# Reading an antibody interface on a YlxR family protein

The target is a YlxR family protein from Actinomycetota, or possibly one domain of it. Its site combines a short strand and an arginine-bearing loop, the end of the last helix, and a neighboring patch of mixed acidic and nonpolar residues.

Target sequence: MTPRRTCIGCRRVRPQDELVRVARTAQGELVLSRRQPGRGAWLCPGSPVCLAAAERRGGFARALRASVSAEAVATLRERLGA

The starting binder was an antibody Fv: VH: EVQLQESGPSLVKPSQTLSLTCSVTGDSIFEKYSSWIRKFPGNKLEYMGYIRRSGRTYYHPSLKSRISITRDTSKNQYYLQLNSVTTEDTATYYCASGFIEVWGAGTTVTVSS VL: DIVLTQSPATLSVTPGDSVSLSCRASQSIGDFLHWYQQKSHESPRLLIKYVYFLESGIPSRFSGSGSGTDFTLSINSVETEDFGMYFCQQNWGKGFTFGGGTKLEIK

The two are predicted to dock like this:
Amino acid sequence: MTPRRTCIGCRRVRPQDELVRVARTAQGELVLSRRQPGRGAWLCPGSPVCLAAAERRGGFARALRASVSAEAVATLRERLGA
Amino acid sequence: EVQLQESGPSLVKPSQTLSLTCSVTGDSIFEKYSSWIRKFPGNKLEYMGYIRRSGRTYYHPSLKSRISITRDTSKNQYYLQLNSVTTEDTATYYCASGFIEVWGAGTTVTVSS
Amino acid sequence: DIVLTQSPATLSVTPGDSVSLSCRASQSIGDFLHWYQQKSHESPRLLIKYVYFLESGIPSRFSGSGSGTDFTLSINSVETEDFGMYFCQQNWGKGFTFGGGTKLEIK
């Protein structure tokens, strides 16, 4: 059974295989990775609305329990095609 | 739904400039990446560059001195200009939108004297 | 540039076989890896984005796995319509590079 996770944007609960996992590197970048150890933030794939909502609420920093720069979020947005 | 169509010459002489147009319907290019990709004989794909909603461009380093990607938002079109072509630029040229999830039909361009 | 190396270059199979196509990146790219199919005389079609996520309309016999530098496209029970070229593509860097492709052909 696939674990269920909450999207940090829309707050809907979905199976984790329907969500992307965002992790923070030691350099403070946000990357998609299911294998990087540590905390993950889960987000609906291909949803600019969910990404924007997560940014407005400070959802990345909260989920990752780490500071997250606006530049890191902007870079992630580019890599997600938003 | 988004549809893309390439247009331009099928034959260009060496040292000339290749100019192609991508016409987009069903969406605005201001909402997405607008990309050019080419496929060489032998099935090798090369990502050439993009123009973003902001107007900011990226060009593959090997093409940076010869390539220009521009847009006309009122026509929902974007353009490829590749200067100083050689026979090595013979390829099928595709435009692609968004996260390269929608591709045009492709147009084959031969560079030959 | 981030180099994507696909193997094998050609994979000959009988319909009904299950297959795996490999893509390896020259540096870690997280999950920023996508798969395309291109059949003869057609434009490429996006199959899977971000390693795992099937595009709408893509049959469930396609799946993706991997992370970082090693990635696999799997086709469970190949159908005759699946023969063609398969490309991986990354968008970790500013330039979106493609792998050299794997040709899936009938045995």

Numbering is sequential along each chain and follows no antibody scheme. Binder residues are marked heavy-chain or light-chain, and unmarked ones belong to the target. All structures and outcomes here are model predictions that have not been checked by experiment. Each variant was built from and compared with the parent, the best design up to that point.

## The strand and its neighbors

The first variant was light-chain G30L/D31E/F32N, in CDR-L1. The glycine had grazed L32. The aspartate had made a backbone-to-backbone hydrogen bond with L32, lain against L32 and S33, and hydrogen-bonded to the R34 backbone, while the phenylalanine had packed on V31, L32 and R79. The variant ranked far worse, and the model could not place it with confidence. Trading an aromatic ring for a small amide may have uncovered a nonpolar surface, though no swap was tested separately here.

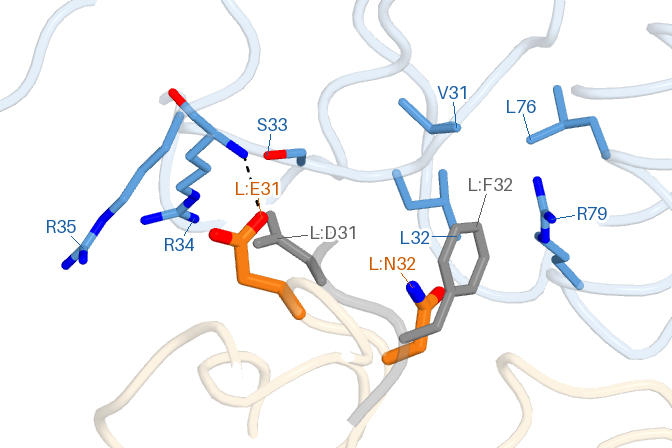
Light-chain D31E and F32N near V31, L32, R34 and R79, with old side chains in gray, new ones in orange and target residues in blue. Dashes in these pictures mark polar contacts in a single prediction; the text follows the consensus of the predictions, so the two can differ.

Next, heavy-chain R52S was paired with light-chain Y50R. The original arginine had formed a salt bridge with E78, and the tyrosine had rested on L32 and L80 while hydrogen-bonding to the backbones of R79 and L80. This pair was far inferior by the score, with no reliable pose. It removed a charge partner and put a positive charge beside two leucines, and either could have been costly.

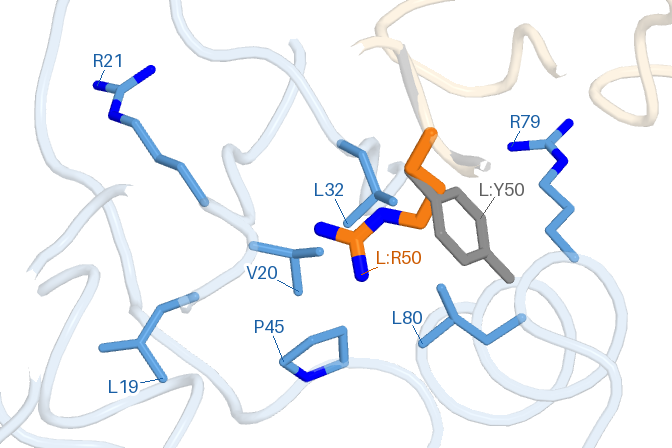
Light-chain Y50R overlaid on the parent's pose, near L32, R79 and L80.

Light-chain Y52R replaced a CDR-L2 tyrosine that had leaned on R34. The swap was computed to be unfavorable. The new arginine still touched R34, but this brought two positive charges close together, and repulsion is the likely explanation.

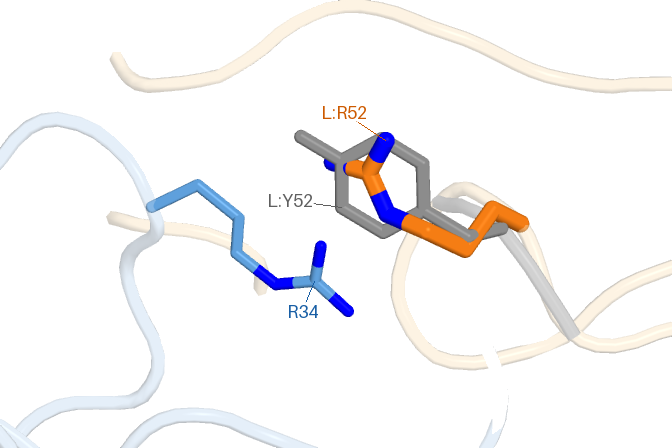
Light-chain Y52R beside R34.

## E78, R79 and the CDR-L1 backbone

Heavy-chain R52T changed the CDR-H2 partner of E78 on its own. The modelled interface deteriorated. Threonine made no lasting contact with the target, and heavy-chain R56 took over the salt bridge. That substitute apparently did not make up for the original arginine, so the position supplying a charge seems to matter.

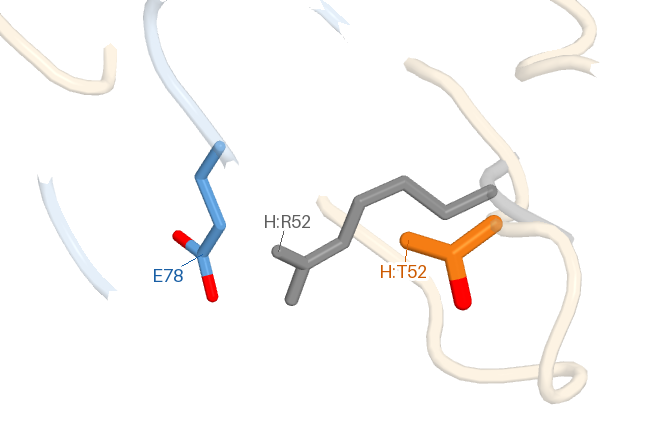
Heavy-chain R52T and the target's E78.

In light-chain D31E/W92N, the aspartate along L32 to R34 was lengthened, and a CDR-L3 tryptophan that had covered V31 and R79 was replaced. The variant ranked worse. Glutamate preserved the aspartate's contacts, and light-chain Y50 picked up V20. Asparagine kept the tryptophan's backbone hydrogen bond to R79 but none of its packing, which suggests that the lost ring surface was the problem.

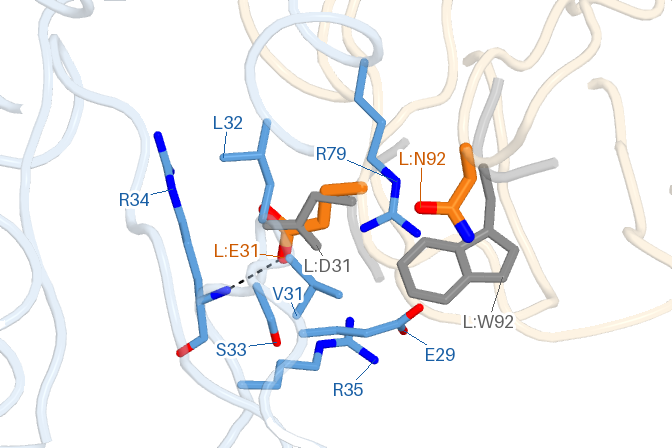
Light-chain D31E and W92N with V31, L32, R34 and R79.

Light-chain D31E was then made alone, at the same position beside the strand. It was superior by the score and became the parent. Both hydrogen bonds survived, and the glutamate added packing on R34, although heavy-chain Y33 lost touch with G81. An extra methylene probably lets the acidic side chain lie more comfortably along the positive R34. The result also points to light-chain W92N as the liability in the previous pair.

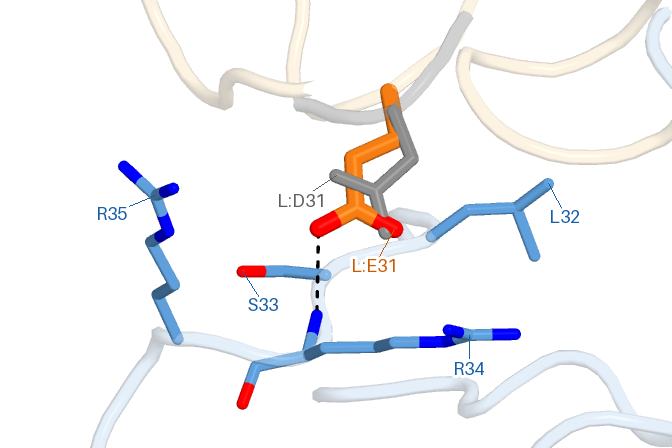
Light-chain D31E alongside L32, S33, R34 and R35.

## The end of the last helix

Heavy-chain F99A removed a CDR-H3 ring that had packed on R79, L80 and G81. By the model, this variant was less likely to bind. Alanine held no steady contact, and light-chain Y50 lost its hydrogen bond to the R79 backbone, while heavy-chain Y33 gained packing on E78. In this parent, the ring seems to have helped seat the end of the helix.

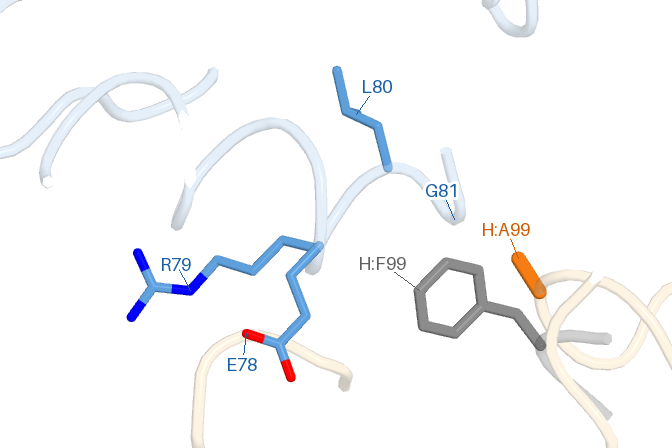
Heavy-chain F99A next to E78, R79, L80 and G81.

The same phenylalanine was changed in heavy-chain F99L, together with light-chain F53T/N91D. Light-chain F53 had spread over E18, L19, V20 and P45, and light-chain N91 had hydrogen-bonded to the R79 backbone. The combination ranked much worse and gave no trustworthy pose. Two aromatic surfaces were gone, and aspartate cannot donate a side-chain hydrogen bond as asparagine can, so there were several plausible causes.

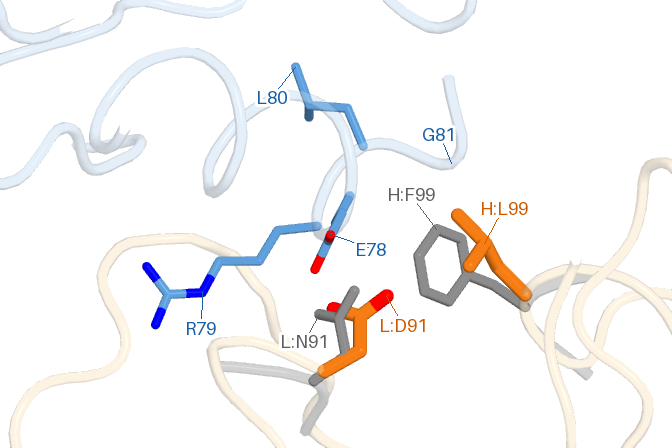
Heavy-chain F99L and light-chain N91D overlaid on the parent's pose, near E78 to G81.

Heavy-chain R52Y/F99G came with light-chain Y52P, altering the salt bridge to E78, the ring on R79 to G81 and the tyrosine against R34. The set was computed to be unfavorable. The new tyrosine packed on E78, as did heavy-chain Y33, but glycine made no stable contact and proline only brushed R34. The added packing probably could not repay the loss of a charge pair and two aromatic contacts.

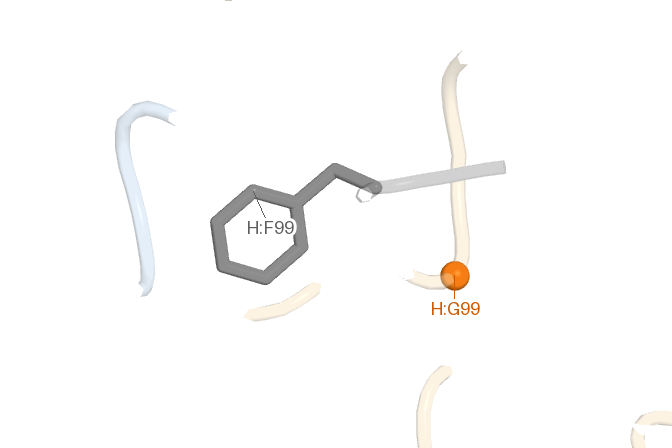
Heavy-chain F99G, with the parent overlaid on the variant's pose and no target residue near enough to draw.

Heavy-chain Y33F took the hydroxyl off a CDR-H1 tyrosine that, in this parent, only skimmed E78. It was inferior by the score. Phenylalanine skimmed E78 too, so the contacts do not explain the difference.

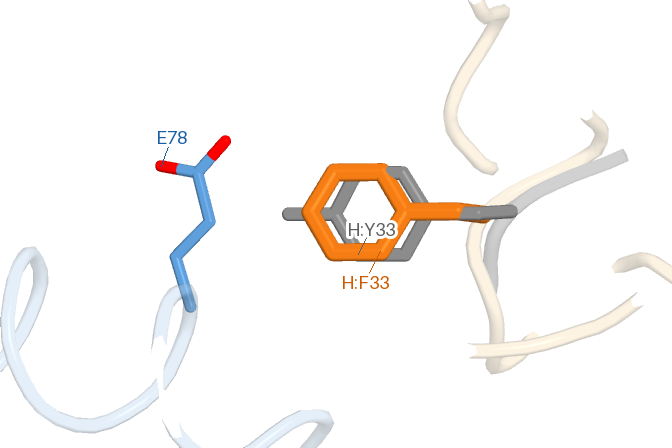
Heavy-chain Y33F near E78.

## The surfaces around V31 and P45

Light-chain F32Y/F53Q changed the ring on V31, L32 and R79 and the ring on E18, L19, V20 and P45. The modelled interface deteriorated sharply, leaving no dependable pose. Both swaps brought polar groups to partly nonpolar surfaces, where burying them without a partner may be expensive. Their separate effects are unknown.

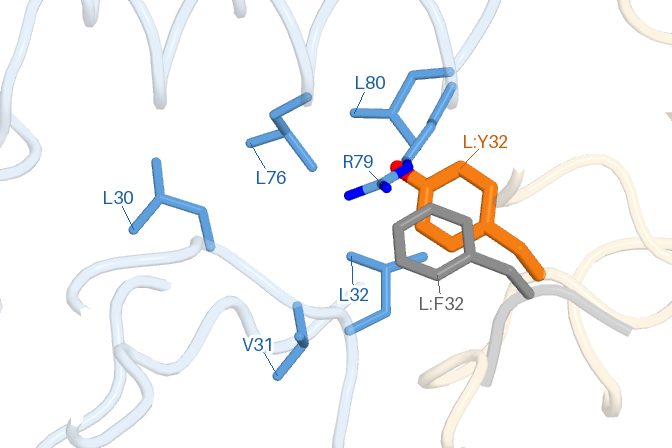
Light-chain F32Y overlaid on the parent's pose, among V31, L32, L76 and R79.

In light-chain G30Y/Y52I, the outgoing glycine had hardly reached L32, and the outgoing tyrosine had packed on R34. This variant ranked better, and both swaps were carried forward. The new tyrosine lay on T25 and V31, while isoleucine made only glancing contact with D17 and R34. Covering strand surface that glycine left bare is a plausible source of the gain, but neither swap was isolated.

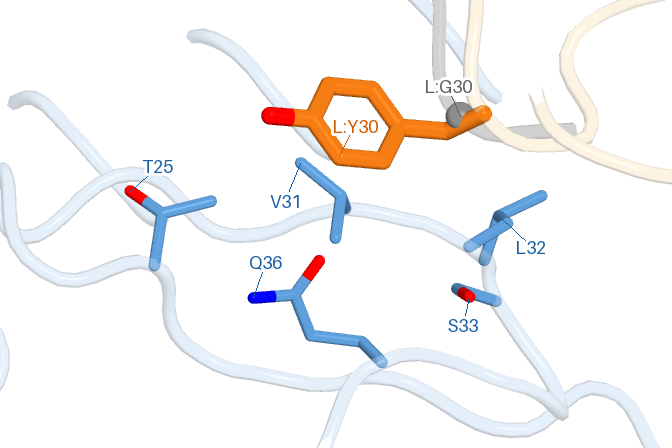
Light-chain G30Y near T25, V31 and L32.

Heavy-chain F99A returned alongside light-chain F53I/F96L. The heavy-chain ring had sat on R79 to G81 and light-chain F53 on E18 to V20 and P45, whereas light-chain F96 had no persistent target contact. The model judged this variant more likely to bind, and it became the parent.

Alanine just reached L80, isoleucine kept E18, L19 and P45, and leucine stayed clear of the target. Light-chain F32 gained L76, light-chain K49 gained P45 and light-chain Y50 gained V20. Meanwhile, light-chain Y30 left T25 and light-chain Y50 lost its hydrogen bond to R79. Three smaller side chains may have let the Fv settle differently. Since heavy-chain F99A alone had been unfavorable in an earlier parent, its effect appears to depend on its surroundings.

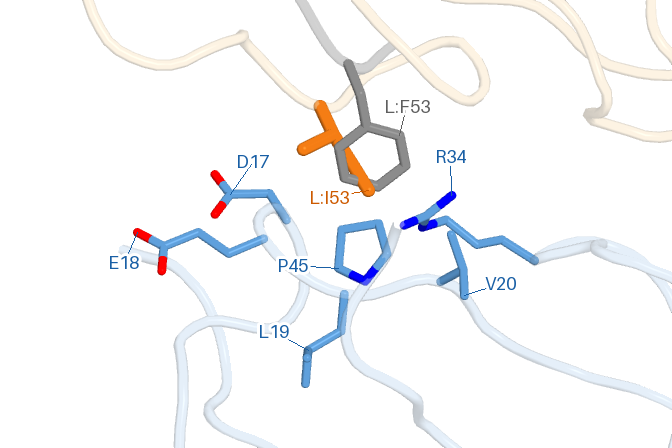
Light-chain F53I by E18, L19, V20 and P45.

## CDR-L1 and the R34 loop

Heavy-chain E31W was combined with light-chain E31T/I53N. The heavy-chain glutamate had lightly touched P48 and A82, and the isoleucine had covered E18, L19 and P45. The light-chain glutamate by now had a salt bridge with R34 in addition to its packing and hydrogen bonds. The result was far inferior by the score, and the pose was uncertain. Losing that bridge, making the P45 contact polar or adding a bulky tryptophan could each have contributed.

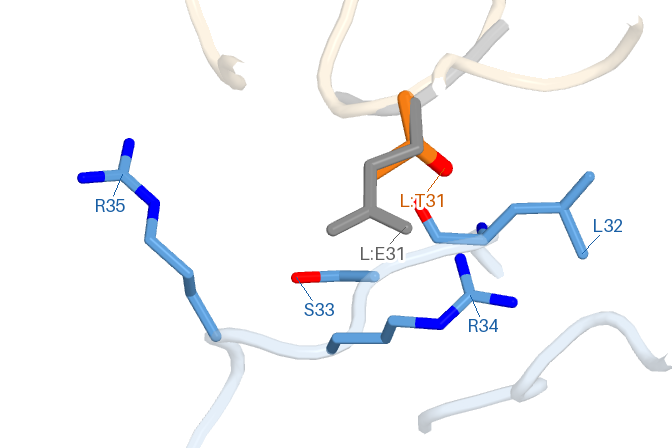
Light-chain E31T overlaid on the parent's pose, beside L32 to R35.

Light-chain E31R reversed the charge of the residue bridging to R34. It was computed to be strongly unfavorable, and no convincing pose emerged. An arginine facing R34, with R35 nearby, would be expected to turn attraction into repulsion.

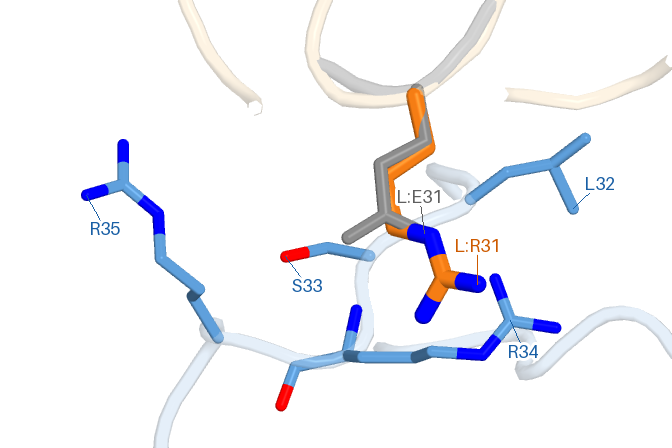
Light-chain E31R overlaid on the parent's pose, near S33, R34 and R35.

Heavy-chain A99S and light-chain Y30I replaced an alanine at the edge of L80 and a tyrosine resting on V31. The pair ranked far worse. Serine hydrogen-bonded to the L80 backbone, isoleucine still packed on V31, and light-chain I53 gained V20. However, light-chain E31 lost its backbone pairing with L32, and light-chain F32 lost L76. CDR-L1 may have shifted out of position, though which swap moved it is unresolved.

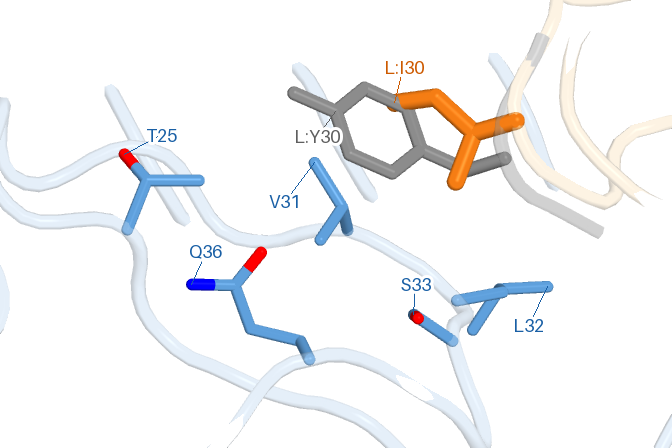
Light-chain Y30I near T25, V31 and L32.

Light-chain E31Y put a neutral ring in place of the glutamate that ran along L32 and S33 and paired with R34. By the model, binding became much less likely, and the Fv had no well-defined placement. Repulsion cannot account for this one, so the missing negative charge, perhaps along with the ring's bulk, is the likelier cause.

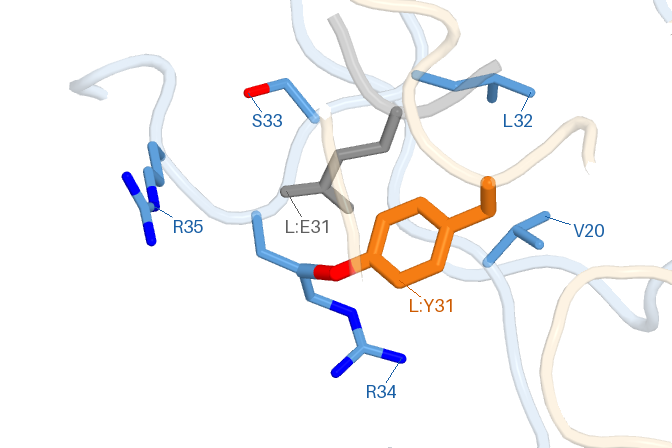
Light-chain E31Y with L32, S33, R34 and R35.

Light-chain E31I/W92E replaced that same glutamate and the tryptophan over V31 and R79. The modelled interface deteriorated badly, again without a credible pose. Isoleucine cannot form a salt bridge, and glutamate offers little nonpolar cover for V31, even if it might attract R79. Both readings agree with earlier variants at these positions.

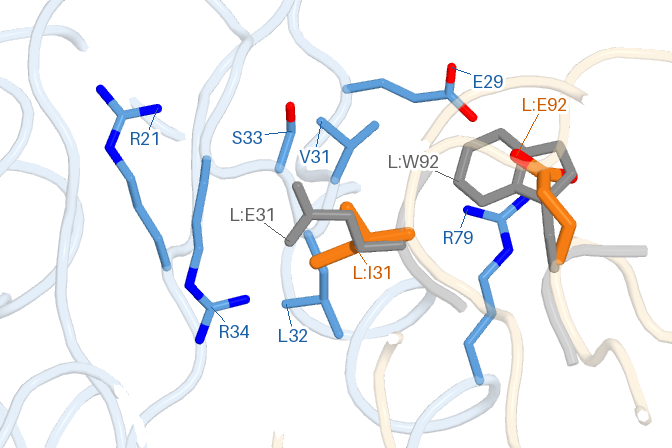
Light-chain E31I and W92E overlaid on the parent's pose, near V31, L32, R34 and R79.

## What this target wants

The best design carried heavy-chain F99A and light-chain G30Y/D31E/Y52I/F53I/F96L. It ranked far better than the start, and its predicted interface was confident.

Final sequence: VH: EVQLQESGPSLVKPSQTLSLTCSVTGDSIFEKYSSWIRKFPGNKLEYMGYIRRSGRTYYHPSLKSRISITRDTSKNQYYLQLNSVTTEDTATYYCASGAIEVWGAGTTVTVSS VL: DIVLTQSPATLSVTPGDSVSLSCRASQSIYEFLHWYQQKSHESPRLLIKYVIILESGIPSRFSGSGSGTDFTLSINSVETEDFGMYFCQQNWGKGLTFGGGTKLEIK

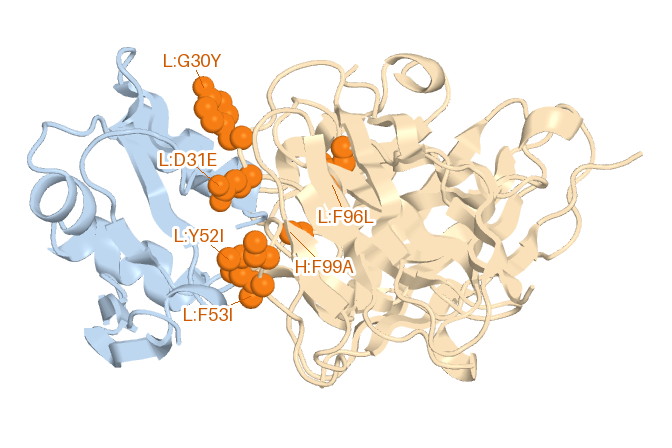
The whole final complex, with the target in pale blue, the binder in pale orange and side chains that differ from the start as orange spheres.

The predictions favor a complementary charge on each side of the site. Light-chain E31 faces R34 while its backbone pairs with L32, and glutamate was preferred there to aspartate, arginine and tyrosine. Heavy-chain R52 meets E78, supported by hydrogen bonds from heavy-chain Y33 and Y50. The hydroxyl of heavy-chain Y33 appears worth keeping.

Between those charges, the model favors aromatic cover from light-chain Y30, F32, Y50 and W92 over V31, L32, L76, R79 and L80, with light-chain N91 and W92 hydrogen-bonding to the R79 backbone. The patch around L19 and P45 appears to suit a nonpolar residue such as light-chain I53. Much of this evidence comes from combined swaps, and alanine at heavy-chain position 99 was favored only together with light-chain F53I/F96L.

The predictions argue against positive charge near R34, at light-chain position 31 or 52, against removing either salt bridge, and against trading the central rings for small polar or charged side chains. They also suggest that a new contact elsewhere is a poor exchange for the backbone pairing with L32.